# Fitting a nanobody to a tetratricopeptide repeat protein

A helical surface that mixes aromatic rings, greasy side chains and charges poses a chemical problem: a binder must cover the nonpolar patches without stranding polar groups that were content in water. Here the surface belongs to a tetratricopeptide repeat protein from *Proteus vulgaris*, and the binder is a 126-residue nanobody.

Target sequence: MPNTKDEFYSLIKLADDGNSEANWMVSVIYQQSGNNVEAEKYYQRSIDRQDDYMGPSAVNLGYMYDKNNNIKKAMELFHQAGDAGYYGGYQAVGTEYFLGRDIPLNFEKARFYYKKAAELGCYECQYYIDNWDGVVKLKMKDLKIEK

Starting nanobody: EVQLLESGGGLVQAGDSLRLSCAASGRNVRDLGFGWFRQAPGKEREFVAAIGWLLGITYYADSVKGRFTISRDNAKNTVYLQMNSLKPEDTAIYYCAAGWHFFGDSVDGELFYLYWGQGTQVTVSS

Co-folded model of the target and the binder:
Amino acid sequence: MPNTKDEFYSLIKLADDGNSEANWMVSVIYQQSGNNVEAEKYYQRSIDRQDDYMGPSAVNLGYMYDKNNNIKKAMELFHQAGDAGYYGGYQAVGTEYFLGRDIPLNFEKARFYYKKAAELGCYECQYYIDNWDGVVKLKMKDLKIEK
Amino acid sequence: EVQLLESGGGLVQAGDSLRLSCAASGRNVRDLGFGWFRQAPGKEREFVAAIGWLLGITYYADSVKGRFTISRDNAKNTVYLQMNSLKPEDTAIYYCAAGWHFFGDSVDGELFYLYWGQGTQVTVSS
């Protein structure tokens, strides 16, 4: 992690020269600092390059689209991340179906995508699948409390 | 915009307990995983504890395991850190953090937490 402006500018130069890890770090630092325009640019660059960080980049970019009321694009990016082997993408898809806030609730699809994430190594998703009846029961209890 | 606000810090003596709170507001805050990080003077910020959103799976740094307990109250959108048996080496600014990448091997990585509070000071005197 850069501790100074000079260290950050050096990281940007590495990212611009094609270093995928540097590009990921620059993306996140821009978003953490509130520079969403630059963050989107560097996330999209990782995705376009299909580099080792395209999965987490697509998930972060997907949530930026969800925040801007574009769930269709968000879900496309989450799927793209999962299809690239990043289990966080399929976890995000499963979570959207599980919550039912931005798209209609669908427990069968939620379970399906949590299983795909578990198959890719999502430890928490495997725990959800192993305890699925309890997970659904807990969600139904939470819906009752919100009302 | 997700916003996090820590409270509950203070000055205590070794052996005392404190409870930190982190109030979360914004869109989809119940989807988030939450973590606590701390930074002692002159040191790198370090992971303390984390909690998942759905089943509340918890993770702890070895230095606090058995003494600290993280919990969350989804009805209040609040995360807690109960700190027992406090030691002078626990003295630090404690930060609440939140993110979308809540997987076992990423819970201690600061880059997986997009949202951060401003911190609350905990001072443990001997």

All structures and effects described here are computed, not measured. Numbering is sequential along each chain, with no antibody scheme. Each step makes substitutions in the nanobody's binding loops (CDRs), starting from the best design so far, called the parent.

## 1. L55W

Binder Leu55, in CDR2, rests against target Tyr127, Tyr128 and Val135. Judged against the starting design, L55W confers improved predicted binding and is kept. The indole reaches target Phe98, Leu138 and Lys139, while binder Trp53 gains hydrogen bonds, so the benefit may extend beyond the larger ring.

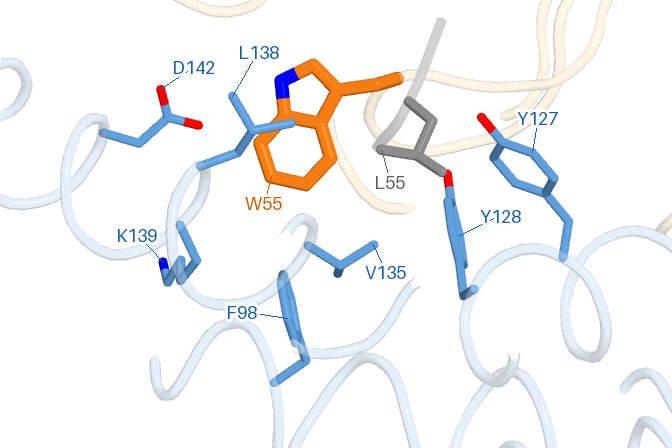
L55W near target Phe98, Tyr128 and Leu138, with the old side chain gray, the new one orange and target residues blue. Here and below, any dashes link polar atoms that lie close in one sampled model; the description keeps to bonds found in a majority of the models.

## 2. N28R/W55L

Binder Asn28, in CDR1, hydrogen-bonds to target Asp66 and Arg101, while Trp55 lies against target Phe98 and Leu138. The pair makes the nanobody bind better in the model and is carried forward. Arg28 forms salt bridges with target Asp66 and Glu96, apparently outweighing repulsion from Arg101. Since Leu55 is restored, N28R alone accounts for the gain over the start.

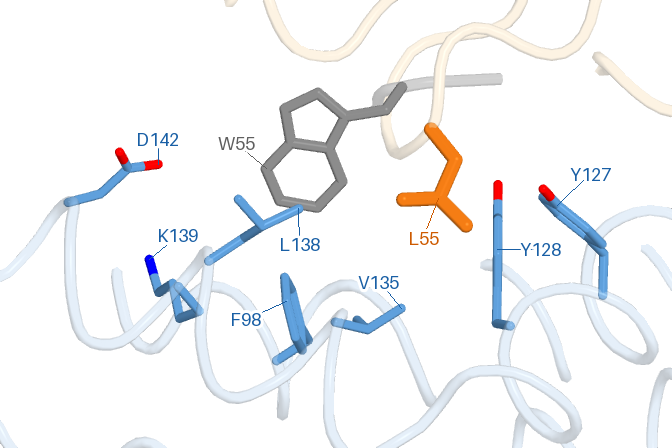
W55L beside target Phe98, Tyr127, Tyr128 and Val135.

## 3. Y59F

Binder Tyr59, in CDR2, only grazes target Glu124. Y59F is predicted to enhance affinity and joins the parent. Without its hydroxyl, the ring settles against target Tyr123, and binder Phe102 gains contact with target Gln91 and Cys122. A less polar ring may seat this edge more snugly.

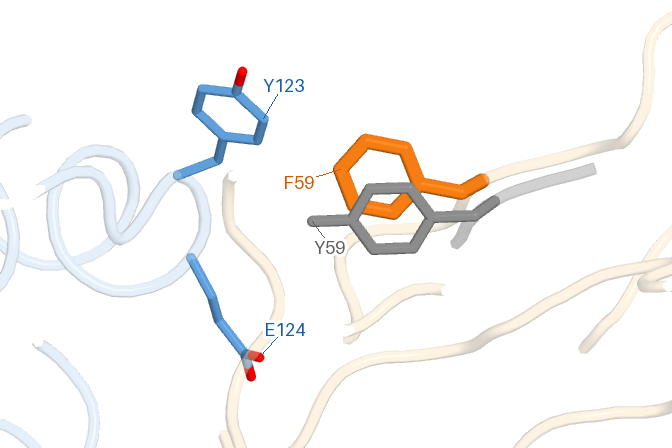
Y59F with target Tyr123 and Glu124.

## 4. F112L

Binder Phe112, in CDR3, nestles against target Trp24 and Pro56. Modelled engagement wanes sharply with F112L, so the parent stands. Leucine finds no lasting partner, suggesting that these two target rings need a broad, flat face against them.

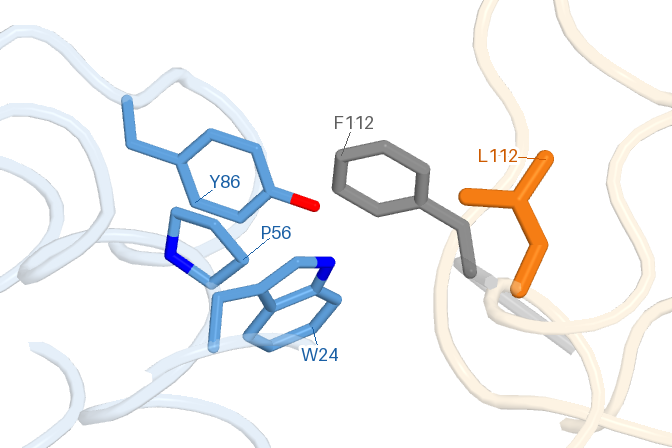
F112L near target Trp24 and Pro56.

## 5. D31F/F102M

Binder Asp31, in CDR1, pairs with target Arg101; Phe102, in CDR3, sits among target Gln91, Cys122, Glu124, Cys125 and Tyr128. According to the prediction, the variant binds worse than the parent, and it is dropped. Phe31 trades the salt bridge for packing against target Leu99 and Arg101, while Met102 keeps most of the ring's contacts. Either could be responsible.

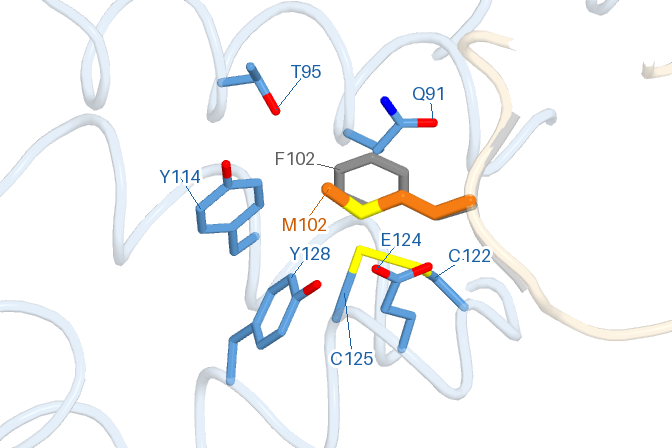
F102M among target Gln91, Cys122, Glu124 and Tyr128.

## 6. F103Y/L111I

In CDR3, binder Phe103 makes backbone hydrogen bonds with target Tyr123 and Glu124, and Leu111 touches target Met1, Trp24 and Val28. With both substitutions, binding should weaken greatly, and neither is kept. Tyr103 loses those bonds and leans on target Tyr87, while Ile111 leaves Met1 and Val28 for Glu21. Two footholds change at once, obscuring the cause.

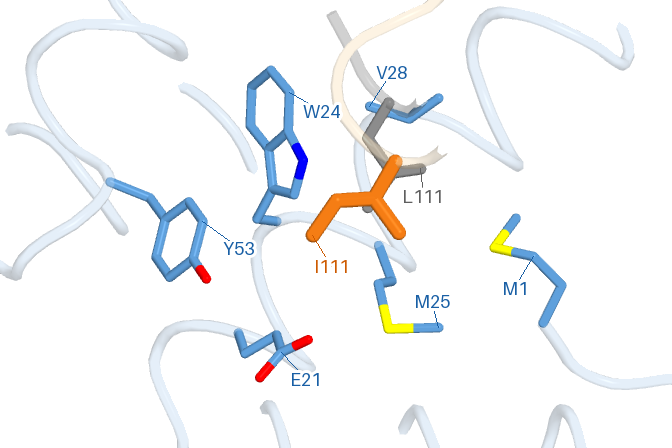
L111I with target Met1, Glu21, Trp24 and Val28.

## 7. D31P

The parent's Asp31 forms a salt bridge with target Arg101. D31P confers greatly diminished predicted binding and is rejected. Like phenylalanine earlier, proline touches target Leu99 and Arg101 but cannot balance the charge. Its rigid backbone may also strain CDR1.

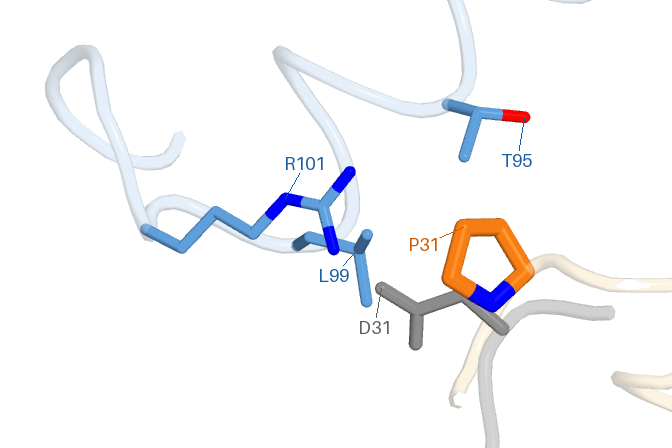
D31P beside target Leu99 and Arg101.

## 8. G104Y

Binder Gly104, in CDR3, hydrogen-bonds through its backbone to target Tyr87. G104Y makes the modelled nanobody bind worse and is set aside. The ring reaches target Tyr123, but the backbone bond disappears and binder Trp53 loses target Phe98 and Leu99. The loop probably has little room for bulk here.

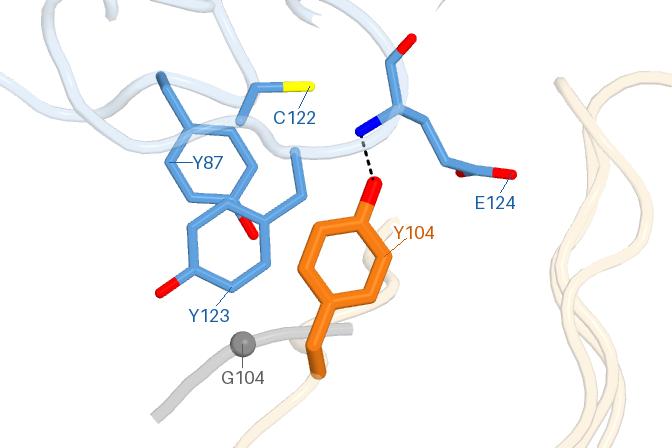
G104Y near target Tyr87 and Tyr123, with the old binder laid onto the new pose.

## 9. F102S/L114H

Binder Phe102 lies between target Gln91 and Tyr128, and Leu114, in CDR3, contacts target Gln31. The pair is predicted to reduce affinity severely and is discarded. Ser102 retains only target Gln91, while His114 hydrogen-bonds to target Asn60. Lost ring packing is a plausible cause, though neither substitution is tested alone.

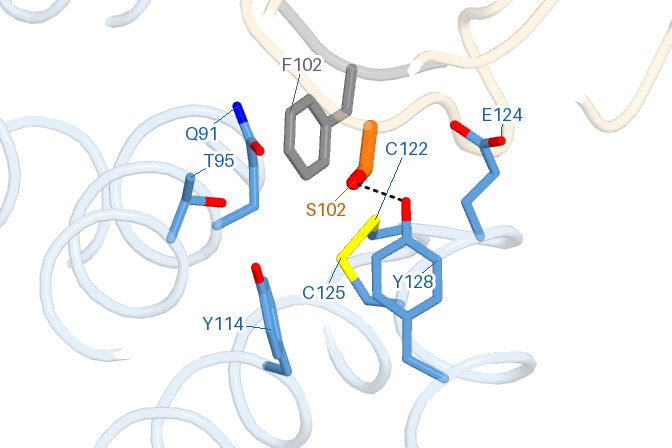
F102S among target Gln91, Cys122, Cys125 and Tyr128.

## 10. W53L

Binder Trp53, in CDR2, spans target Thr95, Phe98, Leu99 and Tyr128. Computed engagement falls with W53L, so tryptophan stays. Leucine merely brushes the target and seems too small to bridge this patch.

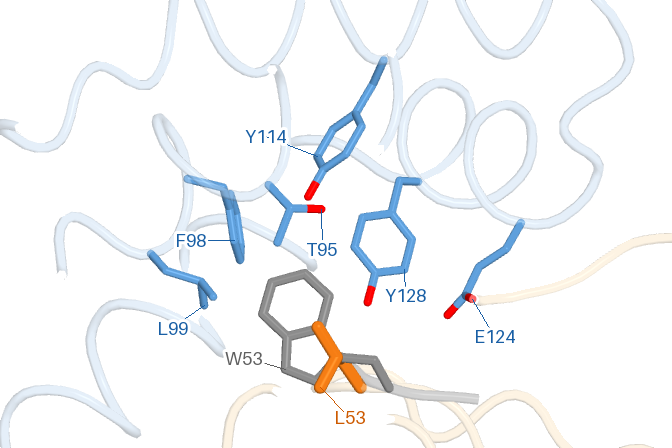
W53L with target Thr95, Phe98, Leu99 and Tyr128.

## 11. R28K/W100F

Binder Arg28 pairs with target Asp66 and Glu96; Trp100, in CDR3, lies on target Tyr63 and makes a backbone hydrogen bond to Gln91. The variant is predicted to bind far worse than the parent, which is retained. Lys28 keeps both salt bridges and adds target Asp102, while Phe100 keeps Tyr63 but loses the Gln91 bond. Binder Phe103 also loses a backbone bond, so CDR3 may be unsettled, but the two effects cannot be separated.

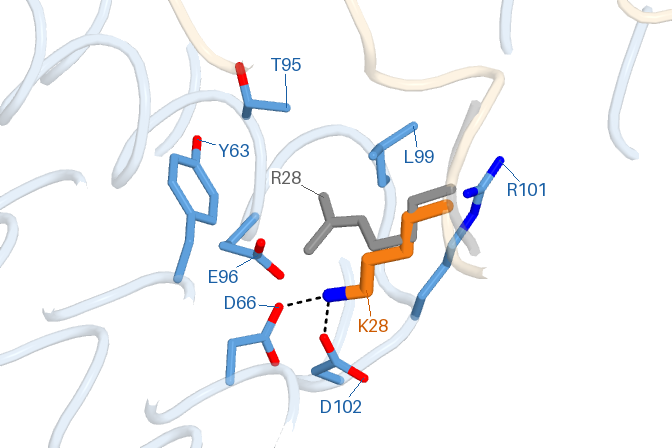
R28K near target Asp66, Glu96, Arg101 and Asp102.

## 12. L111M

Binder Leu111 fits against target Met1, Trp24 and Val28. With L111M, binding should weaken, and leucine remains. Methionine exchanges target Trp24 for Met25 and Ile29, and the whole nanobody shifts, with its Trp53 leaving target Phe98 and Leu99. A better reach locally seems to cost contacts elsewhere.

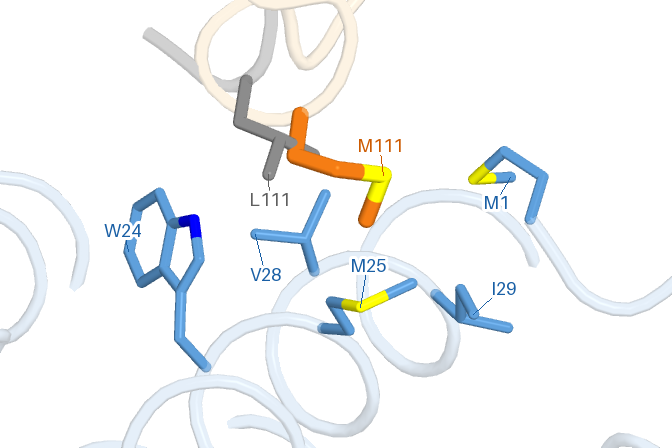
L111M among target Trp24, Met25, Val28 and Ile29.

## 13. F112H

The parent's Phe112 covers target Trp24 and Pro56. F112H confers diminished predicted binding and is not adopted. Histidine, like leucine, holds no stable contact. Flatness alone appears insufficient when the ring is smaller and more polar.

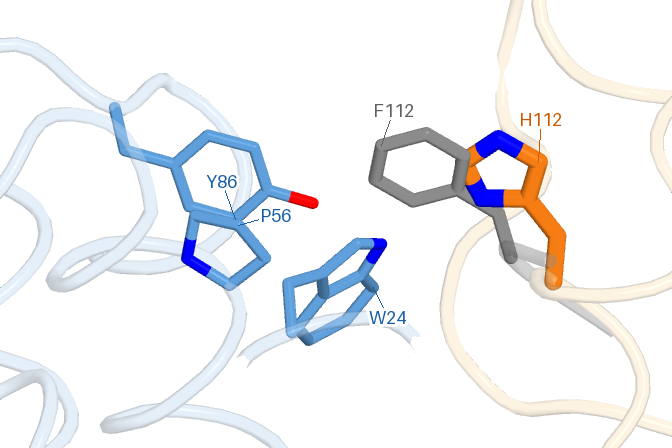
F112H near target Trp24 and Pro56.

## 14. F103P

Binder Phe103 ties its backbone to target Tyr123 and Glu124. F103P makes the nanobody bind much worse in the model and is abandoned. Only a backbone bond to target Tyr87 is seen at this position. Proline lacks an amide hydrogen and restricts the loop's shape, either of which could break the original pairing.

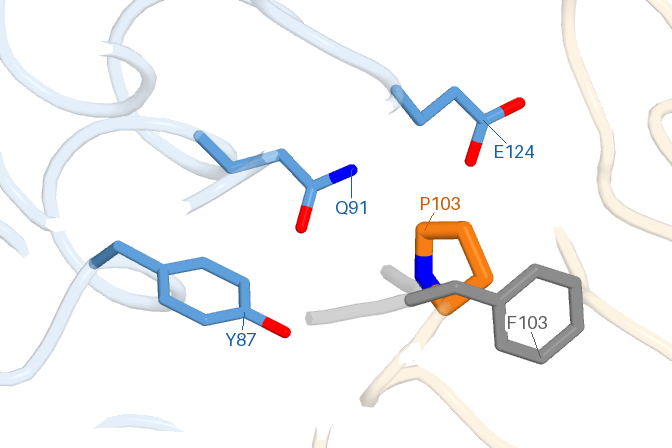
F103P with target Tyr87, Gln91 and Glu124.

## 15. R28I

Binder Arg28 bridges target Asp66 and Glu96. R28I is predicted to cut affinity steeply, so arginine stays. Isoleucine only leans on target Arg101, and little else changes, which points to the missing salt bridges.

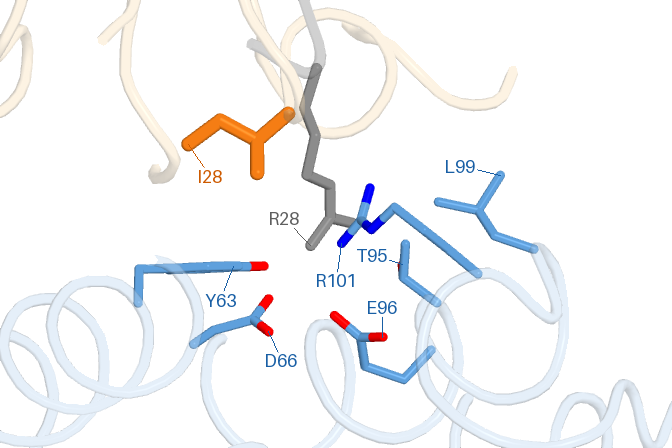
R28I near target Asp66, Glu96 and Arg101.

## 16. L54E/L111I

Binder Leu54, in CDR2, tucks against target Phe98, Tyr128, Val135 and Leu138; Leu111 meets target Met1, Trp24 and Val28. Predicted engagement drops sharply, and the parent is unchanged. Glu54 makes little contact, as expected of a charge on a greasy patch, but Ile111 again slips toward target Glu21, so both may contribute.

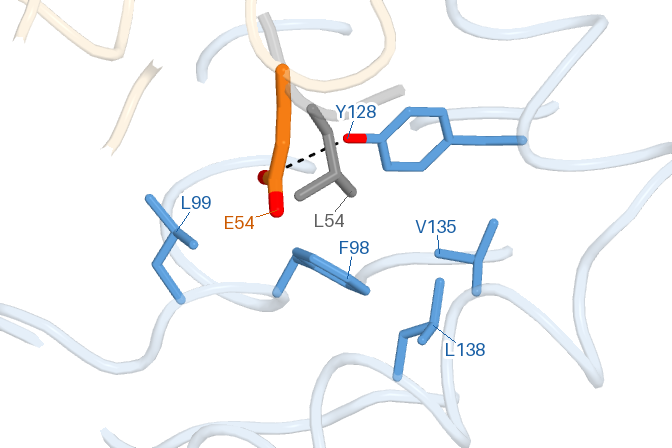
L54E beside target Phe98, Tyr128, Val135 and Leu138.

## 17. G52S/L111M

Binder Gly52, in CDR2, scarcely reaches target Glu124, while Leu111 sits on target Met1, Trp24 and Val28. According to the prediction, this variant binds worse than the parent, and it is not kept. Ser52 gains a hydrogen bond to target Glu124, yet the nanobody shifts and loses its Trp53 packing against Phe98 and Leu99, as with L111M alone. The new bond evidently fails to compensate.

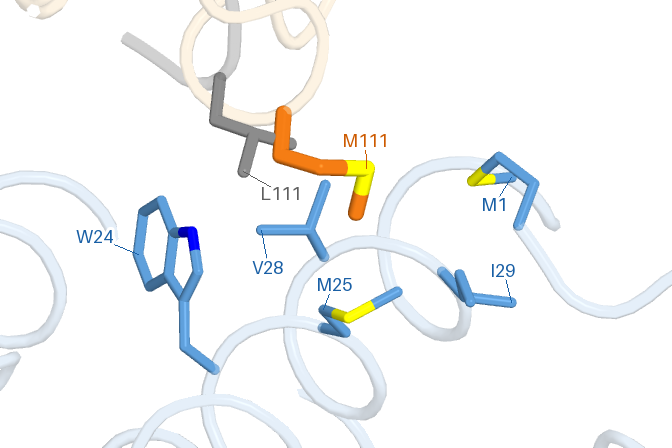
L111M with target Met1, Trp24, Met25 and Val28.

## 18. F103Y

Binder Phe103 rests on target Glu124 and bonds to the backbone there. With F103Y, binding should weaken, so phenylalanine remains. Tyrosine moves to target Tyr86, Tyr87, Gly88 and Gln91, giving up the backbone pairing; the contacts do not show why a hydroxyl prompts this. The loss is milder than in step 6, suggesting that L111I adds its own penalty.

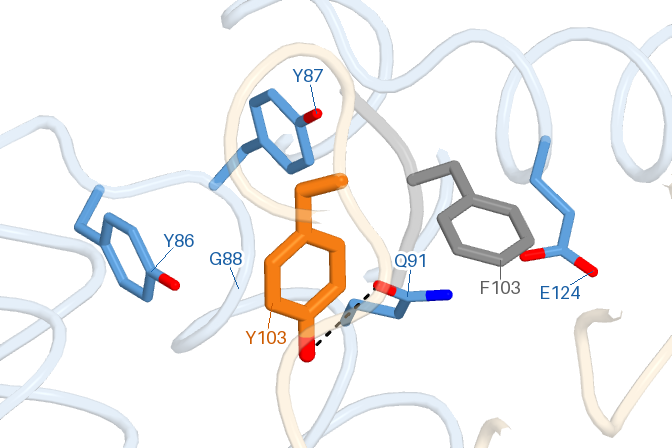
F103Y among target Tyr86, Tyr87, Gln91 and Glu124.

## What this target wants

The best design is N28R/Y59F, from step 3, with a confidently modelled interface and far better predicted binding than the start.

Final nanobody: EVQLLESGGGLVQAGDSLRLSCAASGRRVRDLGFGWFRQAPGKEREFVAAIGWLLGITFYADSVKGRFTISRDNAKNTVYLQMNSLKPEDTAIYYCAAGWHFFGDSVDGELFYLYWGQGTQVTVSS

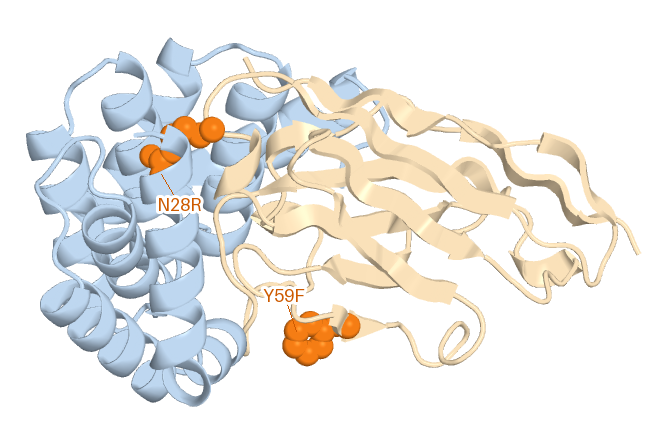
The final complex, with the target pale blue, the binder pale orange and side chains that differ from the start as orange spheres.

In CDR1, the predictions favor complementary charges: binder Arg28 for target Asp66 and Glu96, and binder Asp31 for target Arg101. In CDR2, they favor nonpolar coverage, with binder Trp53, Leu54 and Leu55 over the patch around target Phe98 and Tyr128, and binder Phe59 against target Tyr123. Position 55 also accepts tryptophan.

In CDR3, they favor binder Phe103 and Gly104 for backbone hydrogen bonding, and Leu111 and Phe112 around target Trp24. Binder Trp100 and Phe102 also carry contacts, though they, like Leu54, are only replaced in pairs of substitutions.

The models argue against removing the CDR1 charges, shrinking the rings at 53 and 112, adding bulk at 104, and introducing proline at 31 or 103. Even conservative substitutions such as F103Y and L111M can gain local contacts while disturbing the rest of the predicted interface.